Nanobody substitutions against a bacterial DUF4440 domain-containing protein

Target, a bacterial DUF4440 domain-containing protein: MTDASTILKLDQERREAMIRADVDALTELFADDMMWIHATARVDTKEGLLQSIGSGKTKYLAIETGDETVRFHSGLAFLSGVAVMKAEIAGETRDIQNRYTIVYAPAGERWKVVNWQSTSVRKPS

Starting nanobody: QLQLVESGGGLVQAGGSMRLSCAASRNLEKDTVGWHRQAPGKQRELVAKIILEFPTYADSVKGRFTISRDNTKNTVYLQMNSLKVEDTAVYYCAAFEMFDAELYWGQGTQVTVSS

Predicted complex (target, then binder):
């Protein structure tokens, strides 16, 4: 049985691969039917997200996470936390602050991302 | 360059309390800030951090330590209560600056807990 530290390490590898735009690494980390739901409600497939990163349309410049909790249910790992990101999307810089849940499922001897869901963290006005 | 200066360390008896301060050369509101510690012969370990408004604690200090930040004074605090001998370490302030994606460290302050 995989423990929480294994999932946390794998998710750090995912974040690093996104920052490096390492499409080959992300292809191995993402399940073929992965759903990536952005805080704007826009949905990417695995292929769509990889194309955006690989073409340079979406560049992740920095990703920091914290307040992580890992829960295991029915063989799945649910990692929830807070993410602060700096991204360049279609040439425009975005500061992104989300609470998220990312779900990992076993796929043979490795784990793959099957779902990302996030909600914006807003500063009080 | 971001500069971090720790203060407040020293000698304290087990069961006592101590507050560490970390003065920053600029506002850290958008940065991840935290405290790490290193005991002799051990690896540096995270003690506590704040990302946005959300603190995270190592299991060994939960319920005893509180991290806080005063953005008007550019200062990060670590309130340490119910101190144990195993809390003896050099404590380092750290900040991850989102603008340049760089991790910055202070020089450290010694905390010694006597039995």
């Amino acid at each position: 049985m995989t423990d929480a530290s294994t999932i946390l390490k794998l998710d750090q590898e995912r974040r690093e691969a996104m920052i490096r735009a390492d499409v080959d690494a992300l292809t191995e980390l993402f399940a073929d039917d992965m759903m990536w739901i952005h805080a704007t409600a826009r949905v990417d497939t695995k292929e769509g997200l990889l194309q955006s990163i690989g073409s340079g349309k979406t560049k992740y410049l920095a990703i920091e996470t914290g307040d992580e909790t890992v829960r295991f249910h029915s063989g799945l790992a649910f990692l929830s936390g807070v993410a602060v990101m700096k991204a360049e999307i279609a040439g425009e810089t975005r500061d992104i602050q989300n609470r998220y849940t990312i779900v990992y499922a076993p796929a043979g001897e490795r784990w793959k991302v099957v779902n990302w869901q996030s909600t914006s963290v807003r500063k009080p006005s | 360059q971001l500069q971090l200066v720790e203060s407040g360390g020293g000698l304290v008896q087990a069961g006592g309390s101590m507050r560490l301060s970390c003065a920053a050369s600029r506002n850290l509101e958008k940065d991840t800030v935290g405290w790490h510690r290193q005991a002799p012969g051990k690896q540096r370990e995270l003690v506590a951090k704040i990302i946005l408004e959300f603190p995270t604690y190592a299991d060994s200090v939960k319920g005893r330590f509180t991290i806080s930040r005063d953005n008007t004074k550019n200062t990060v605090y670590l309130q340490m209560n119910s101190l144990k001998v195993e809390d003896t370490a050099v404590y380092y302030c750290a900040a991850f600056e989102m603008f340049d994606a760089e991790l910055y460290w202070g020089q450290g302050t010694q905390v010694t807990v006597s039995s």

The site is mostly β-strand, taking in target residues Leu61 to Gly66, Val82 to Lys86 and Gln97, with Asp67 and Val121 in loops. In the nanobody's CDR2, Lys49 and Thr56 hydrogen-bond to the target backbone, while Ile51, Leu52 and Phe54 cover a patch that includes target Val82, Val84 and Val121. From CDR3, Phe96 and Met98 lie against target Glu64 and its surroundings.

Every structure and outcome here reflects how a prediction model sees the interface, and none is a laboratory measurement. Residues are numbered sequentially along each chain, not by an antibody scheme. Each trial alters the nanobody and is compared with the parent sequence, meaning the best design so far.

Trial 1. Thr32→Val changes a CDR1 residue that only grazes target Glu64. Computed binding goes up, and Val32 enters the parent sequence. The valine rests against Glu64, although binder Met98 loses contact with target Ala62. Valine is shaped like threonine but has a methyl in place of the hydroxyl, which probably suits the nonpolar stem of the glutamate.

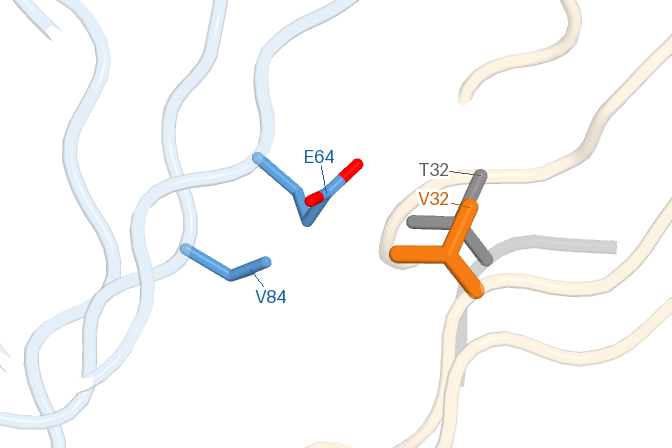
Thr32→Val beside target Glu64 and Val84, with the old side chain in gray, the new one in orange and target residues in blue. These views use one predicted model apiece and draw its polar contacts as dashes; the text counts only contacts that most of the models share.

Trial 2. Met98→Phe and Phe99→Ala come together in CDR3, where the methionine lies on target Val84 and Met85 and the phenylalanine brushes target Lys86. The pair is predicted to weaken binding and is dropped. Phe98 meets target Ala62, Glu64 and Val84 but not Met85, and Ala99 makes no lasting contact. A rigid ring may fit less well than flexible methionine, though either substitution could be responsible.

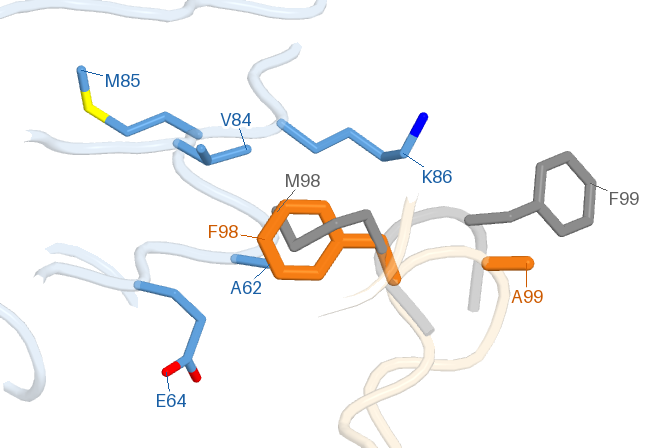
Met98→Phe and Phe99→Ala with target Ala62, Glu64, Val84, Met85 and Lys86.

Trial 3. Lys49→His replaces the CDR2 residue that hydrogen-bonds to the backbone of target Thr65. Computed binding goes down sharply, so Lys49 stays. The variant cannot be placed reliably on the target, leaving no new contacts to inspect. Histidine is shorter and usually uncharged, and may not reach the backbone as lysine does.

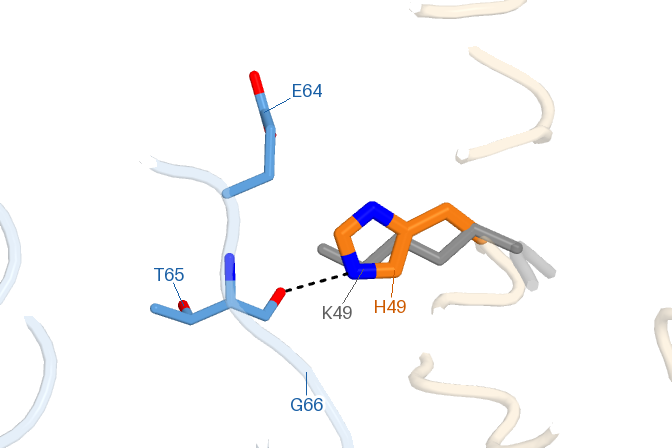
Lys49→His near target Glu64, Thr65 and Gly66.

Trial 4. Leu52→Trp and Met98→Trp put large rings in CDR2 and CDR3. The leucine contacts target Val84, Gln97 and Val121, and the methionine target Val84 and Met85. Together they are predicted to weaken binding greatly, and neither is kept. No dependable binding arrangement emerges. Crowding around Val84 is plausible, but the two effects cannot be separated.

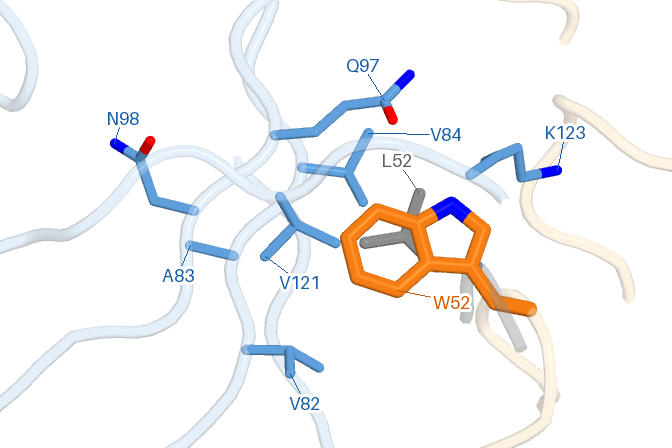
Leu52→Trp among target residues including Val82, Val84, Gln97 and Val121.

Trial 5. Lys49→Val puts a branched, nonpolar residue where lysine bonds to the backbone of target Thr65. Computed binding goes far down, and the parent sequence stands. The model is unsure where this nanobody sits. Valine's side chain is short and cannot donate a hydrogen bond, which suggests, along with the histidine result, that this position needs a long donor.

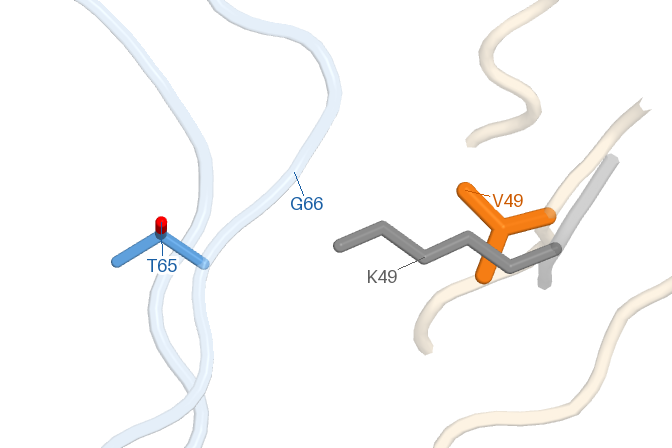
Lys49→Val beside target Thr65 and Gly66.

Trial 6. Ile51→Ser in CDR2 accompanies Phe96→Asn in CDR3. The isoleucine touches target Glu64, Thr65, Gly66, Val82 and Val84, while the phenylalanine covers target Ala62 and Glu64. This combination is predicted to weaken binding severely and is set aside. The modelled complex is too uncertain to read. Smaller, polar side chains probably give up useful packing, though the share belonging to each is unknown.

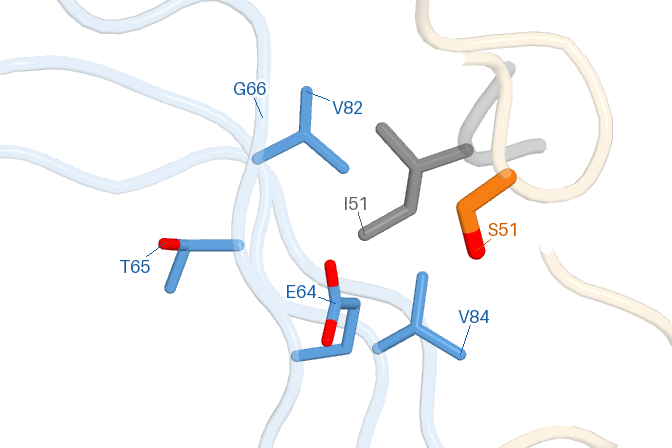
Ile51→Ser with target Glu64, Thr65, Gly66, Val82 and Val84.

Trial 7. Phe54→Asn alters a CDR2 contact with target Asp67 and Val82, and Met98→Val a CDR3 contact with target Val84 and Met85. Computed binding goes down steeply, leaving the parent sequence as it is. No trustworthy placement is found. Both substitutions reduce nonpolar surface or reach, so either or both could account for the loss.

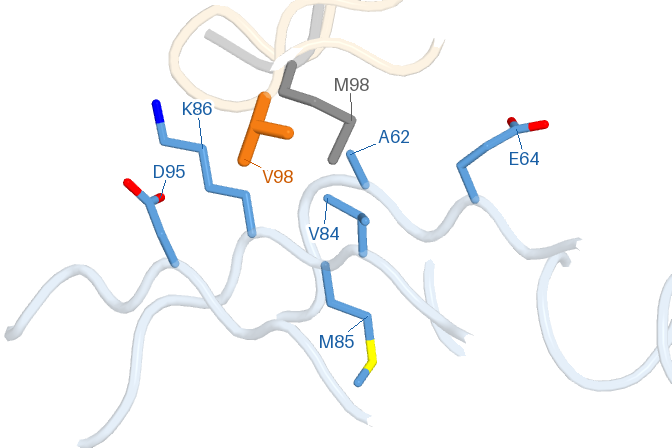
Met98→Val among target residues including Glu64, Val84, Met85 and Lys86.

Trial 8. Met98→Phe is now paired with Leu103→Met, also in CDR3. Met98 sits against target Val84 and Met85, whereas Leu103 has no regular target partner. The pair is predicted to weaken binding and is not retained. Phe98 again trades Met85 for target Ala62 and Glu64, and Met103 stays out of steady contact. The resemblance to trial 2 points toward Phe98, although it is not tested alone.

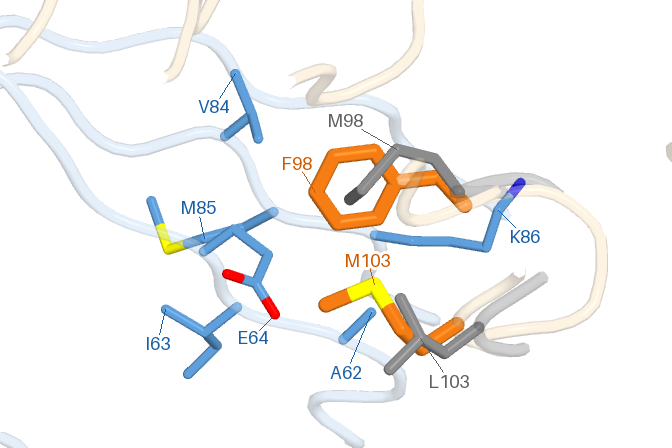
Met98→Phe and Leu103→Met with target residues including Ala62, Glu64, Val84 and Met85.

Trial 9. Leu52→Ser changes the CDR2 side chain lying against target Val84, Gln97 and Val121. Computed binding goes down, so leucine remains. Serine hydrogen-bonds to Gln97 but leaves both valines. Binder Phe54 also loses its contact with target Asp67, and binder Thr56 its bond to that residue's backbone. The new hydrogen bond apparently cannot repay the lost packing and the disturbance along the loop.

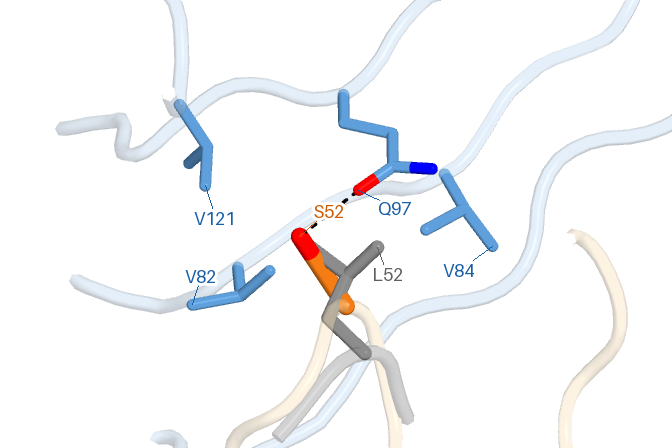
Leu52→Ser facing target Val82, Val84, Gln97 and Val121.

Trial 10. Leu52→Pro places a cyclic residue at the same contact with target Val84, Gln97 and Val121. It is predicted to weaken binding by a wide margin and is discarded. The model cannot position the variant with confidence. Proline has less reach, restricts the backbone and lacks an amide hydrogen, so it may distort CDR2 as well as uncover the valines.

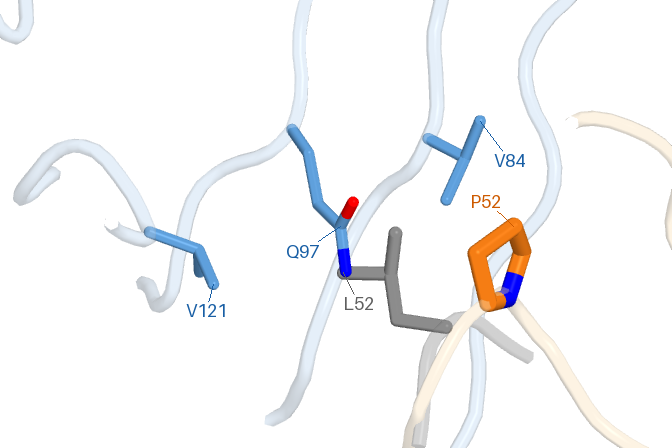
Leu52→Pro near target Val84, Gln97 and Val121.

Trial 11. Lys49→Arg preserves the positive charge of the residue bonded to the backbone of target Thr65. Computed binding goes down, though less than with histidine or valine, and lysine is kept. Arginine maintains the Thr65 bond and adds a salt bridge to target Glu64, but binder Thr56 loses its bond to the backbone of target Asp67. The bulkier tip may shift CDR2, suggesting that the donor here must also be the right size.

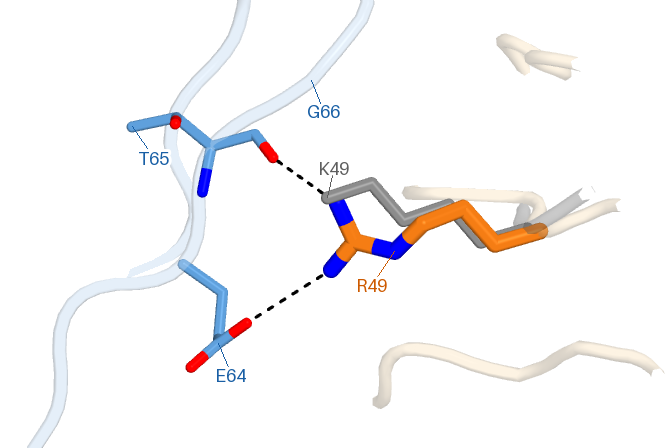
Lys49→Arg with target Glu64, Thr65 and Gly66.

Trial 12. Phe99→Glu introduces a negative charge in CDR3, where the ring only skims target Lys86. The substitution is predicted to strengthen binding and joins the parent sequence. Glu99 forms a salt bridge with Lys86, and binder Met98 gains contact with target Glu64. The likely benefit is that a little-used ring gives way to a side chain complementing the nearby charge.

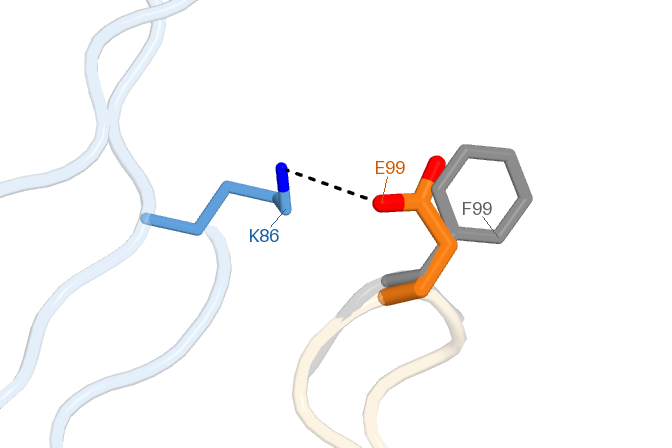
Phe99→Glu beside target Lys86.

Trial 13. Glu97→Val and Ala101→Ile both lie in CDR3. The glutamate has no consistent target contact, and the alanine lightly touches target Leu61 and Ala62. Computed binding goes up, and both are carried forward. Ile101 settles against target Leu61 and Lys86, Val97 finds no steady partner, and binder Met98 loses its contact with target Glu64. Isoleucine's greater nonpolar reach is a plausible cause, but Val97 could contribute through loop shape or charge.

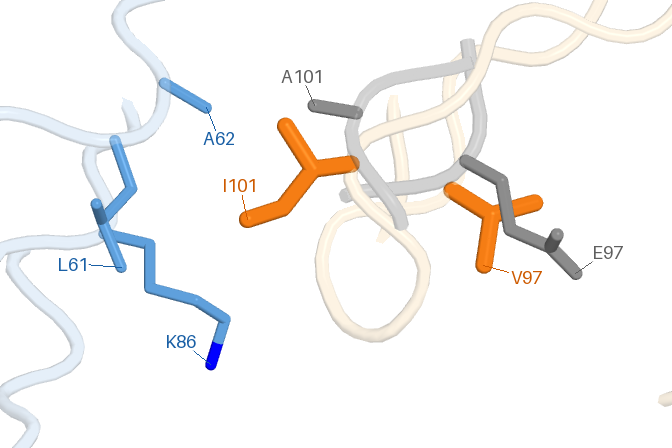
Ala101→Ile and Glu97→Val with target Leu61, Ala62 and Lys86.

Trial 14. Phe96→Arg puts a positive charge where the CDR3 ring covers target Ala62 and Glu64. It is predicted to weaken binding, so Phe96 stays. Arginine lies along Glu64 and forms a salt bridge with it, but leaves Ala62, which binder Ile101 now touches. The charge pair probably does not make up for the ring's fit and the cost of stripping water from charged groups.

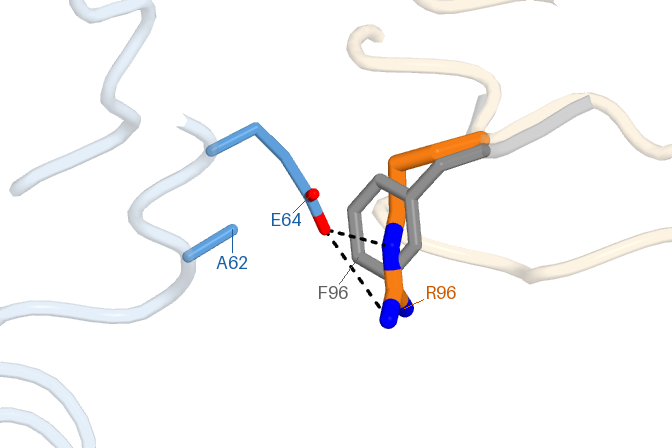
Phe96→Arg near target Ala62 and Glu64.

Trial 15. Phe96→Trp enlarges the aromatic group over target Ala62 and Glu64. Computed binding goes down, and the parent sequence is retained. Tryptophan contacts Glu64 and hydrogen-bonds to it but, like arginine, misses Ala62. Phenylalanine seems better sized to lie across both residues.

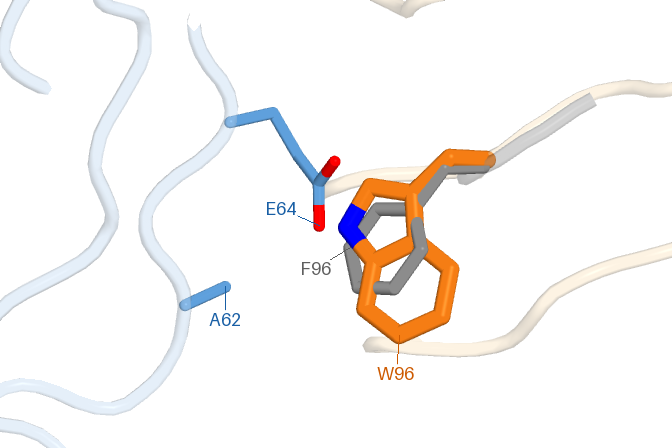
Phe96→Trp beside target Ala62 and Glu64.

Trial 16. Phe54→Thr and Thr56→Ile come together in CDR2. The phenylalanine rests on target Asp67 and Val82, and the threonine hydrogen-bonds to the Asp67 backbone. The pair is predicted to weaken binding greatly and is dropped. Both new residues touch Asp67, and binder Leu52 picks up Val82, but the backbone bond and position 54's contact with Val82 are gone. Either loss could matter, and this trial cannot divide the effect between them.

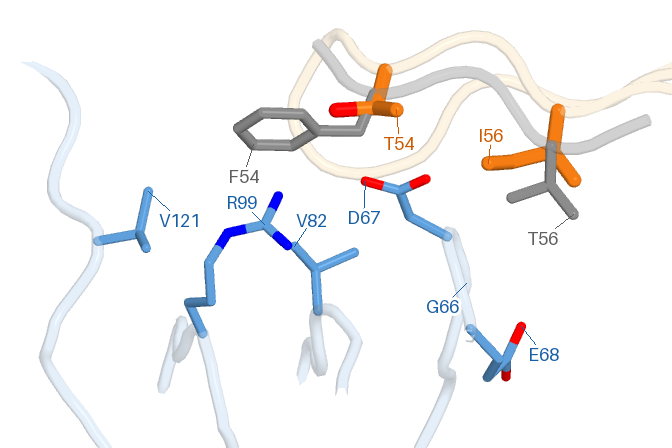
Phe54→Thr and Thr56→Ile among target residues including Asp67, Glu68, Val82 and Val121.

Trial 17. Ile51→Val trims a carbon from the CDR2 side chain that now touches target Thr65, Val82 and Val84. Computed binding is essentially unchanged, and the parent sequence keeps isoleucine. Valine holds the same contacts and adds target Gly66, so either branched, nonpolar residue appears to fill this space adequately.

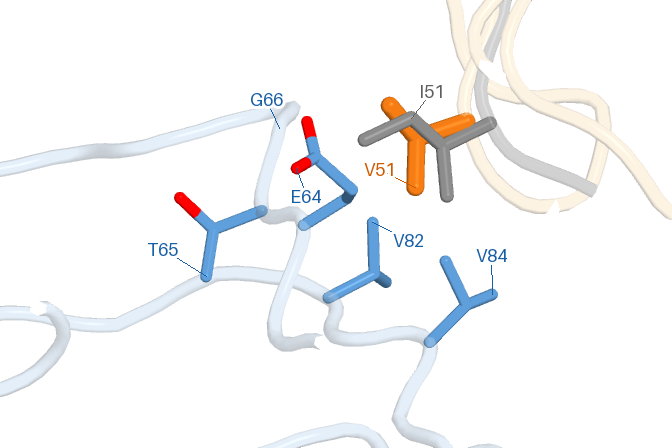
Ile51→Val with target Glu64, Thr65, Gly66, Val82 and Val84.

The best design overall comes from trial 13 and carries Thr32→Val, Glu97→Val, Phe99→Glu and Ala101→Ile. Its computed binding is far above that of the starting nanobody, and its interface is predicted with confidence.

Final nanobody: QLQLVESGGGLVQAGGSMRLSCAASRNLEKDVVGWHRQAPGKQRELVAKIILEFPTYADSVKGRFTISRDNTKNTVYLQMNSLKVEDTAVYYCAAFVMEDIELYWGQGTQVTVSS

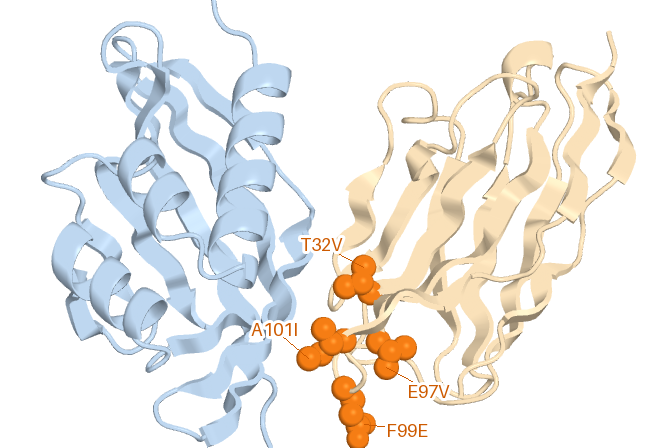
The whole final complex, with the target in pale blue, the binder in pale orange and side chains that differ from the start as orange spheres.

For this target, the predictions favor a CDR2 that combines hydrogen bonds to the target backbone with nonpolar cover for target Val82, Val84 and Val121. Binder Lys49, bonded to target Thr65, is preferred over every replacement tried. The bond from binder Thr56 to target Asp67 also looks worth preserving, since its loss repeatedly accompanies weaker computed binding, though always alongside other changes. The favored packing comes from isoleucine or valine at binder position 51, leucine at 52 and, on the evidence of paired substitutions only, phenylalanine at 54.

In the other loops, the predictions favor well-fitted nonpolar side chains: binder Val32 against target Glu64, Phe96 across target Ala62 and Glu64, Met98 on target Val84 and Met85, and Ile101 against target Leu61 and Lys86. Support for the last two again comes from paired substitutions. Glutamate is favored at binder position 99, near target Lys86, although the salt bridge seen in trial 12 is not among the final model's steady contacts.

The predictions disfavor short side chains at binder position 49, serine or proline at 52, and the tested combinations that put aromatic rings at 98 or small polar residues at 51, 54 or 96. They also disfavor buying a polar contact at the expense of existing fit. Binder Arg49, Ser52, Arg96 and Trp96 each gain a hydrogen bond or salt bridge, yet each gives up another contact, and computed binding goes down.